Fitting an antibody to a Rhodococcus sigma factor domain

A phenylalanine stands out on the helical surface of this target, with a tyrosine beside it and leucines and valines nearby. The protein is an RNA polymerase sigma factor 70 region 4 type 2 domain-containing protein from Rhodococcus, possibly just one domain of it, and the binder is an antibody Fv. All structures and binding effects here are computed, not measured.

Target: MQVDSCRSAVLEAVEALPALERETLALVFYRGMSCDEVAATMKTTVDVVRDRLHVGARTLLAGVGGRL

Starting antibody: VH: QVQLVQSGAEVKKPGSSVKVSCKASGGSSSKYATSWVRQAPGQGLEWMGWIMPLLDVENYAQKFQGRVIITADESSNTAYMELNSLKSEDTAVYYCAKGRVRLPVESGFLFSEPLNIWGQGTMVTVSS VL: DIVLTQTPLSLPVSLGDQASISCRSSQSLLDLFGNNNLHWYLQKPGQSPKLLIYKVSNRFSGVPDRFSGSGSGTDFTLKISRVEAEDLGVYFCSQNLGLLRFTFGAGTKLELK

This is the structural model for those sequences.
């Protein structure tokens, strides 16, 4: 049951990400897309994709206790 | 397979700065973070910090905070480590090393696999 | 920061001996997913460090099965069942509990008697 509680807490941290940042990270890390491909898919610019990756990564690093 | 080639040995005076480069080749390393690790003669390994250019994040070991700057140029697949205000105790071999960064769906956080790709090392000698 | 303490610092052996190296962590290396984030590297003379064992007991690609790792929480051990000449060098334990930050033990020099 401790594993299920850990997974639940982690899923809540991911779900707390703003939707665009969460989707951008997923397209890069799970779908293996380049920033250009993500920009085309999300109908935005590479600069916006890079910013979403940055904000998303900082949020995850801070949200999981910051010190892991 | 990714390979890391570092810049050549340097001799520096106390008070100056050094900038060591680390070029990745032989495959994509975009999902890797680059760490810098140093080793003084006859001593152990000392982690200095890391950078992940794709995510535009970096972090430094507390001992080096304020003296080390780690940067990267994605277009050339090159990372850099600059160490300022050099002292004789900064004489060491400086390594770059890479570990793959993961974002597992169920974990919701970033973590690094262990450092499995290492450069050849760059000797920096600080002497008057 | 997490401190890793290795013992012994020097380990003289004869070829064919079993060798055992200890690493103790100042705090638990167990993460939220049940993994202990303790790794072992070998640095041969004049070479860069190379990963041997990750997450306590998993041999990295190409590492012979005479290398084994065990332990949990704060106490970890690397064993070499029959030391060969190519195994000589300095062994480091390392941790990176969760935040991409690494620390290393001081090293254990495995050397011929």
């Amino acid at each position: 049951m401790q594993v299920d509680s850990c997974r639940s807490a982690v899923l809540e941290a991911v779900e707390a990400l703003p939707a665009l940042e969460r989707e951008t990270l997923a397209l890069v890390f799970y779908r293996g897309m380049s920033c250009d491909e993500v920009a085309a898919t999300m109908k935005t610019t590479v600069d916006v994709v890079r910013d979403r990756l940055h904000v998303g990564a900082r949020t995850l690093l801070a949200g999981v206790g910051g010190r892991l | 397979q990714v390979q890391l080639v570092q810049s050549g040995a340097e001799v520096k005076k106390p008070g100056s700065s050094v900038k060591v480069s680390c070029k990745a080749s032989g495959g994509s390393s975009s999902k890797y973070a680059t760490s810098w690790v140093r080793q003084a003669p006859g001593q152990g390994l000392e982690w200095m910090g890391w950078i992940m250019p794709l995510l535009d994040v970096e972090n430094y070991a507390q001992k080096f905070q304020g003296r080390v700057i780690i940067t990267a140029d994605e277009s050339s697949n090159t990372a850099y480590m600059e160490l300022n205000s050099l002292k004789s105790e900064d004489t060491a071999v400086y390594y770059c090393a890479k570990g793959r960064v993961r974002l597992p769906v169920e974990s919701g956080f970033l973590f690094s696999e262990p450092l499995n790709i290492w450069g050849q090392g760059t000797m920096v000698t600080v002497s008057s | 920061d997490i401190v890793l303490t290795q013992t012994p610092l020097s380990l003289p052996v004869s070829l064919g001996d079993q060798a055992s190296i200890s690493c103790r962590s100042s705090q638990s290396l167990l993460d939220l997913f049940g993994n202990n984030n303790l790794h072992w590297y070998l640095q041969k003379p004049g070479q860069s460090p190379k990963l041997l064992i990750y997450k306590v007991s998993n041999r990295f690609s190409g590492v012979p099965d005479r290398f084994s790792g065990s332990g949990s929480g704060t106490d970890f051990t690397l064993k070499i069942s029959r030391v060969e000449a190519e195994d000589l060098g300095v062994y480091f334990c390392s941790q990176n509990l969760g935040l991409l930050r690494f620390t290393f033990g001081a090293g254990t020099k495995l050397e011929l008697k």

H: and L: mark the heavy and light chains, each numbered sequentially, and residues without a prefix belong to the target. At the outset, the antibody's CDR-H1, H2 and H3 loops converge on that phenylalanine, Phe29. Each design modifies the working design, the best so far, and is compared with it.

With H:Leu54→Glu, L:Phe33→Leu and L:Leu99→Met, predicted binding comes out weaker than for the starting antibody. The complex cannot be modelled reliably, so the new contacts are unknown. The original light-chain residues have little contact with the target, but H:Leu54 in CDR-H2 rests against Leu53, where a charge may be unwelcome.

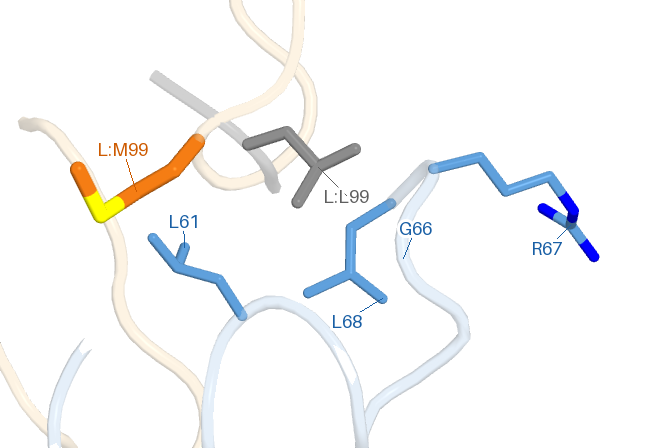
L:Leu99→Met near Leu61 and Gly66, overlaid on the earlier pose, with the old side chain gray, the new one orange and the target blue. These views use one predicted model apiece and draw its polar contacts as dashes; the text follows the consensus of the predictions, so the two can differ.

With H:Val105→Leu, H:Glu106→Thr and L:Gly98→Phe applied, modelled binding is roughly maintained. In CDR-H3, H:Leu105 still leans on Tyr30 but lacks the valine's backbone hydrogen bond, and H:106 has no steady contact either way. L:Phe98 in CDR-L3 reaches Leu68, perhaps offsetting the lost bond. The working design stays.

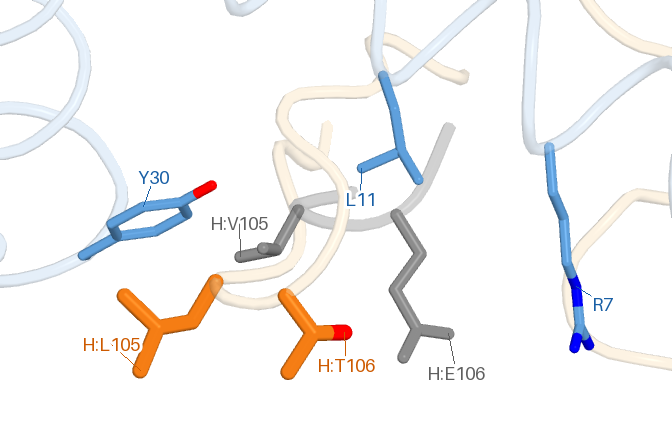
H:Val105→Leu and H:Glu106→Thr with Arg7, Leu11 and Tyr30.

The variant with H:Leu54→Gln and H:Leu55→Trp is predicted to lower affinity sharply, and its placement is uncertain. The original H:Leu55 lies against Phe29 and Ala57 and makes a backbone hydrogen bond to His54. Tryptophan may be too big for that space, while glutamine offers Leu53 a less greasy partner.

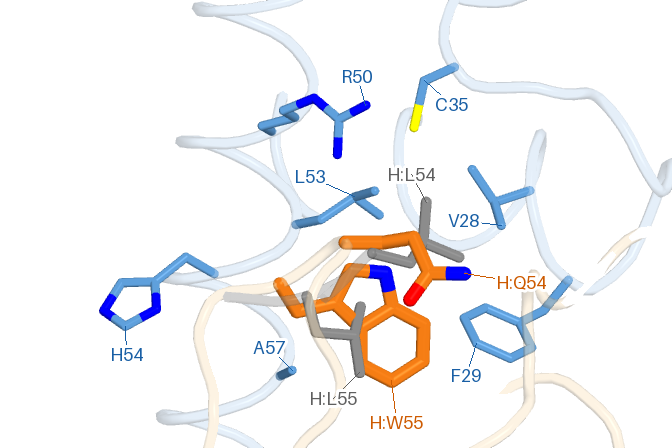
H:Leu54→Gln and H:Leu55→Trp among Phe29, Leu53, His54 and Ala57.

The H:Val57→Tyr and H:Ser107→Met variant is predicted to bind worse, again without a dependable structure. Before the change, H:Val57 sits against Arg58 and H:Ser107 only grazes Val10. Both replacements add bulk, so crowding is a plausible cause.

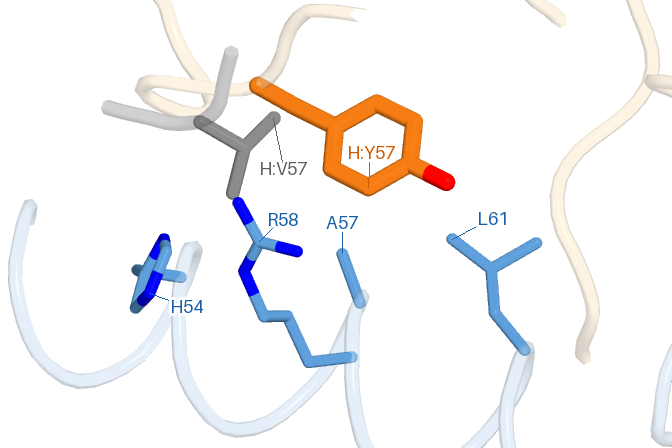
H:Val57→Tyr beside His54, Ala57, Arg58 and Leu61.

With H:Val105→Pro, L:Gly98→Tyr and L:Arg101→His, the binder is expected to hold the target far more tightly. H:Pro105 stays against Tyr30, giving up the backbone hydrogen bond but perhaps stiffening the loop. L:Tyr98 covers Cys6 and Val10, which glycine could not, while L:101 remains out of contact. L:Leu32 leaves Cys6, but H:Trp50 and H:Val57 gain Leu61, and H:Val101 gains Phe29. This wider hydrophobic coverage may explain the gain, and all three replacements enter the working design.

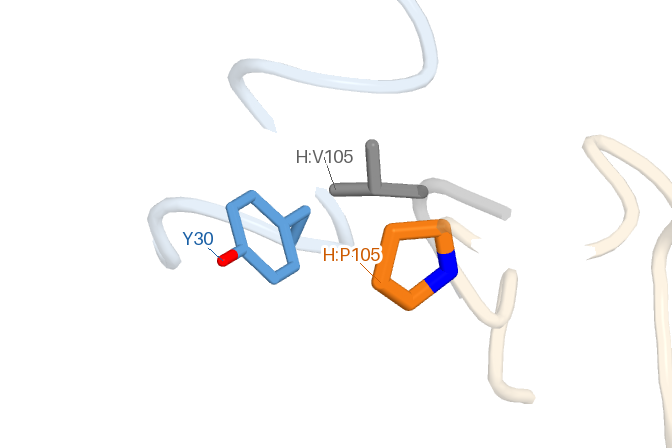
H:Val105→Pro at Tyr30, with the old binder overlaid on the new pose.

It would seem that H:Ser107→Gly with H:Leu110→Ile leaves predicted affinity much lower. Local contacts hardly change: H:107 still brushes Val14, and H:110 still meets Ala57 and Leu60. However, H:Phe109 loses Val14 and Leu60, even as L:Tyr98 picks up Leu68. A flexible glycine or isoleucine's branch near the backbone could be unsettling CDR-H3.

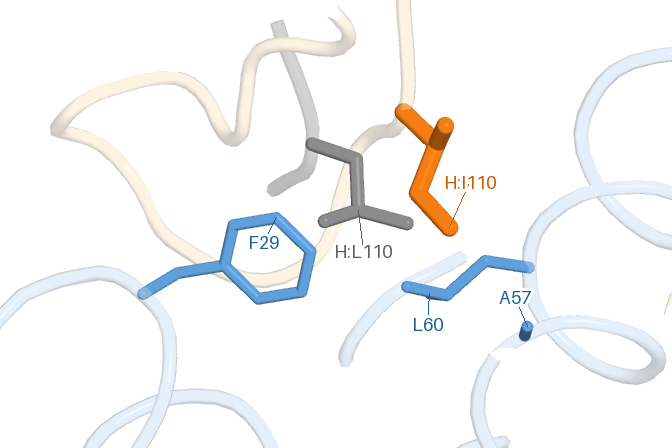
H:Leu110→Ile with Phe29, Ala57 and Leu60.

With H:Lys31→Arg, H:Pro104→Ser and H:Phe109→Tyr, computed binding comes out stronger. In CDR-H1, the lysine only lay against Val28 and Phe29. Arginine keeps Phe29 and hydrogen-bonds to the backbone of Val28, Gly32 and Met33, a good use of its broad, donor-rich tip where a helix gives way to a loop. H:Ser104 makes a backbone hydrogen bond to Tyr30, which proline had stopped making. H:Tyr109 keeps Val10 and Val14 but loses Leu60 and Val64, while H:Leu103 gains Tyr30 and H:Leu110 gains Phe29. The trio is carried forward.

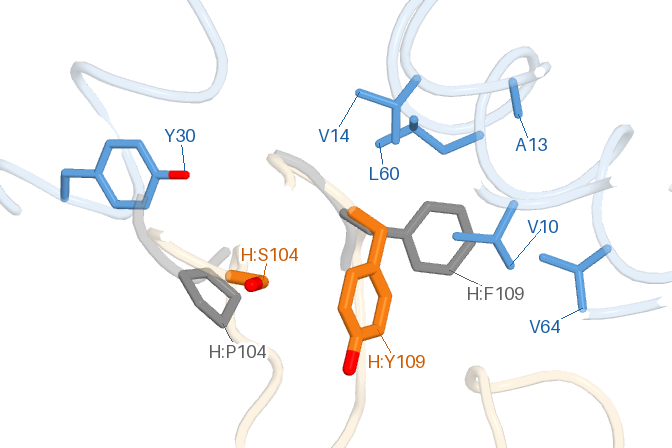
H:Phe109→Tyr and H:Pro104→Ser with Val10, Val14, Tyr30, Leu60 and Val64.

With H:Arg31→His and H:Leu55→Lys applied, predicted binding is reduced. Histidine keeps the bonds to Val28 and Met33 but misses Gly32. Lysine retains the backbone bond to His54 yet abandons Phe29, Leu53 and Ala57, a nonpolar patch ill suited to a charge. Nearby contacts reshuffle, with H:Asp56 letting go of His54.

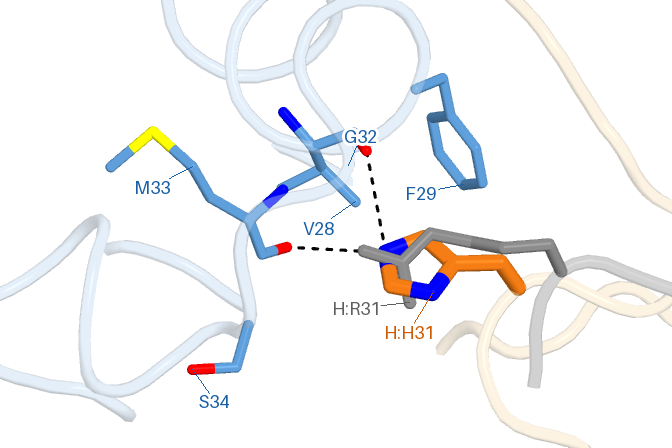
H:Arg31→His beside Val28, Phe29, Gly32 and Met33.

The pair H:Leu55→Phe and H:Val57→Trp is modelled as strongly affinity-lowering, with no trustworthy arrangement of the complex. The leucine fits among Phe29, Leu53 and Ala57, and the valine against Arg58 and Leu61. Both replacements are hydrophobic, which suggests that size and shape matter here too.

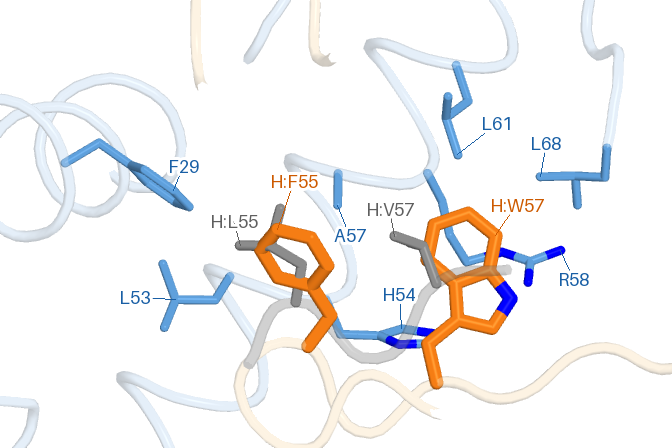
H:Leu55→Phe and H:Val57→Trp with Phe29, Leu53, Ala57, Arg58 and Leu61.

The H:Arg31→Ser and L:Tyr98→Trp variant is computed to bind far worse, and where it sits is unclear. Serine is likely too short for arginine's backbone bonds, and tryptophan may not fit tyrosine's place on Cys6 and Val10. Either could be responsible.

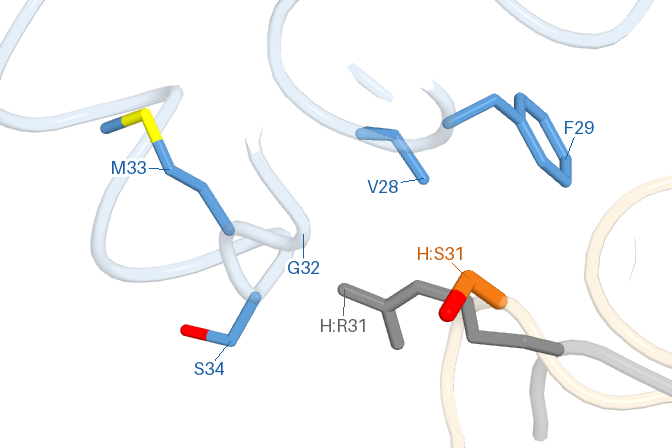
H:Arg31→Ser near Val28, Phe29, Gly32 and Met33.

With H:Leu54→Thr and L:Leu30→Phe, the binder is expected to grip much less tightly. Threonine only skims Arg50 and Leu53, and L:30 loses its faint contact with Arg7. H:Ser104's bond to Tyr30 and H:Leu110's contact with Ala57 also go, despite a new salt bridge from H:Glu58 to Arg58. Every polar replacement at H:54 so far accompanies a decline, suggesting that Leu53 needs a hydrophobic partner.

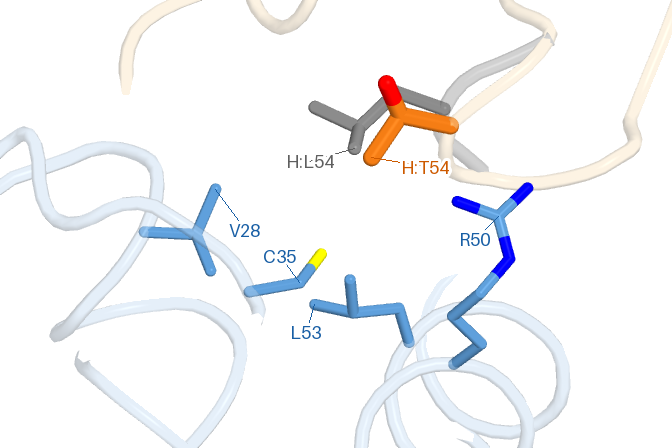
H:Leu54→Thr with Val28, Cys35, Arg50 and Leu53.

It would seem that H:Pro105→Lys, H:Tyr109→Phe and L:Leu32→Ser leave predicted affinity about where it was. Lysine lies against Tyr30, which proline by now only grazes, and phenylalanine regains Leu60 and Val64. In CDR-L1, serine keeps Arg7 but gives up Val10 and Leu11. Gains and losses may cancel, and the working design is unchanged.

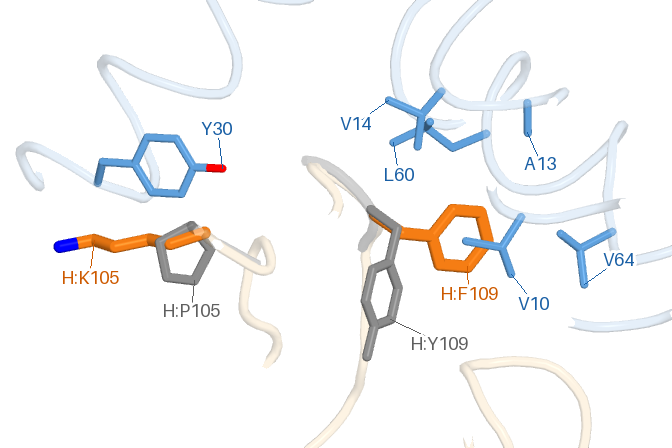
H:Tyr109→Phe and H:Pro105→Lys with Val10, Val14, Tyr30, Leu60 and Val64.

With H:Asp56→His and H:Gly108→Ser, modelled binding comes out weaker. Histidine preserves aspartate's contacts with His54. Serine meets Arg22, whereas glycine lay lightly against Val14, Tyr30 and Leu60. H:Leu103 loses Phe29 and Tyr30, and H:Ser104 loses its hydrogen bond, so even a small side chain at H:108 may displace the loop.

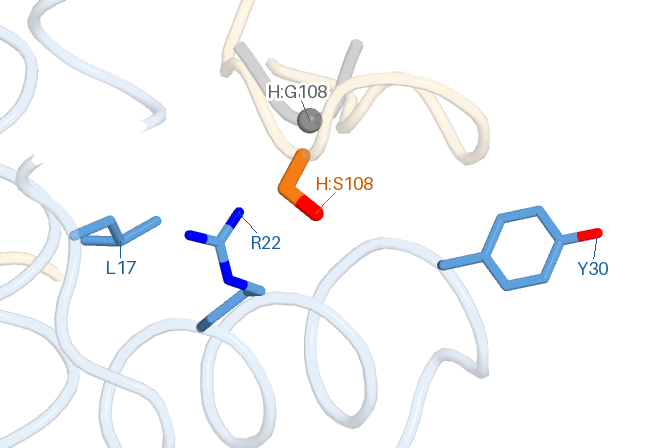
H:Gly108→Ser near Leu17, Arg22 and Tyr30.

With H:Val101→Thr, L:Leu30→Ile and L:Tyr98→Glu applied, computed binding is much reduced. Threonine keeps valine's contact with Phe29, and L:30 slips off Arg7. Glutamate leaves Cys6 and Val10 for Leu68, plausibly because a charge suits that nonpolar face poorly. Antibody contacts with Leu11, Phe29 and Leu61 thin out elsewhere.

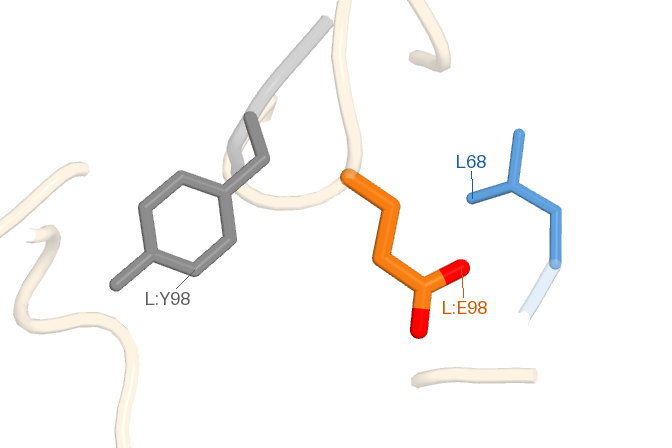
L:Tyr98→Glu near Leu68, with the old binder overlaid on the new pose.

The variant with H:Tyr109→Val and H:Leu110→Ile is predicted to lose much of its affinity. Valine reaches Val10 but not Val14, and isoleucine keeps Leu60 but loses Phe29 and Ala57. Both branch close to the backbone and apparently fill this hydrophobic surface less well.

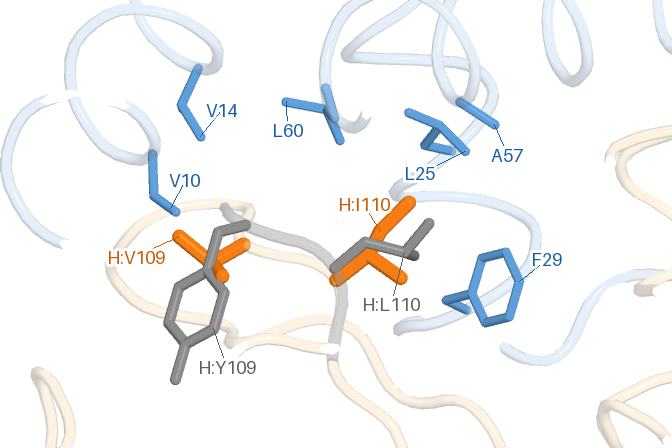
H:Tyr109→Val and H:Leu110→Ile among Val10, Val14, Phe29, Ala57 and Leu60.

The H:Asp56→Trp, H:Ser104→Tyr and L:Tyr98→Val variant is predicted to bind far worse. Tryptophan keeps His54 and adds Arg50, but H:Tyr104 forfeits the bond to Tyr30, and H:Leu103 loses that ring too. L:Val98 touches Val64 instead of Cys6 and Val10. Loosening both regions likely outweighs what tryptophan adds.

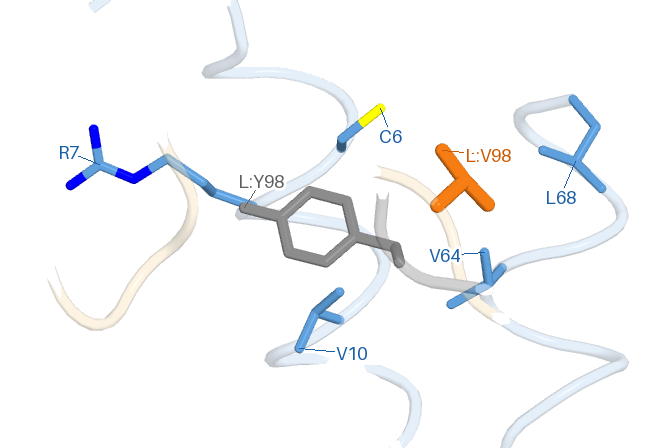
L:Tyr98→Val with Cys6, Val10, Val64 and Leu68.

With H:Met52→Ile and H:Arg102→Gly, the binder is expected to hold the target more tightly. Isoleucine drops methionine's contact with Phe29, and glycine grazes that ring just as arginine did. H:Asp56 also loses its packing against His54. The contacts do not explain this gain, but both replacements are kept.

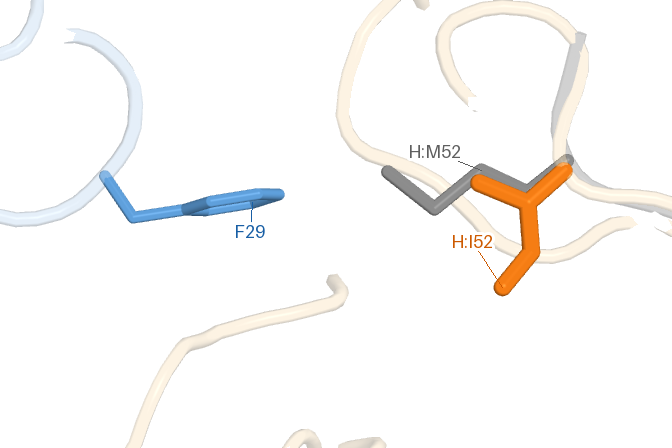
H:Met52→Ile beside Phe29.

That design is the best overall, with a confidently modelled interface and predicted binding far stronger than at the start. It carries H:Lys31→Arg, H:Met52→Ile, H:Arg102→Gly, H:Pro104→Ser, H:Val105→Pro, H:Phe109→Tyr, L:Gly98→Tyr and L:Arg101→His.

Final antibody: VH: QVQLVQSGAEVKKPGSSVKVSCKASGGSSSRYATSWVRQAPGQGLEWMGWIIPLLDVENYAQKFQGRVIITADESSNTAYMELNSLKSEDTAVYYCAKGRVGLSPESGYLFSEPLNIWGQGTMVTVSS VL: DIVLTQTPLSLPVSLGDQASISCRSSQSLLDLFGNNNLHWYLQKPGQSPKLLIYKVSNRFSGVPDRFSGSGSGTDFTLKISRVEAEDLGVYFCSQNLYLLHFTFGAGTKLELK

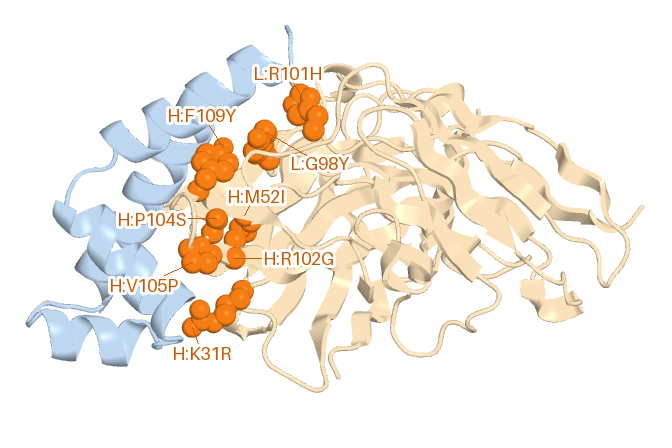
The final complex, with the target pale blue, the binder pale orange and side chains that differ from the start as orange spheres.

Because replacements always came in groups, lessons about single positions are inferences. The predictions favor a hydrophobic core of modest aliphatic side chains: H:Leu55, H:Val101 and H:Leu103 around Phe29, and H:Leu54, H:Val57 and H:Leu110 along the helix from Leu53 to Leu61. They favor an aromatic ring at H:109 over Val10 and Val14, and tyrosine at L:98 over Cys6 and Val10. Polar anchors complete the site, with H:Arg31 bonding to the backbone of Val28 and Met33, H:Ser104 to Tyr30, and H:Glu58 and H:Glu74 pairing with Arg58 and Arg50.

H:105 appears tolerant of different side chains. The predictions argue against polar residues at H:54, a charge at H:55 or L:98, aromatic bulk at H:55 or H:57, isoleucine at H:110, and crowding CDR-H3 at H:104 or H:108.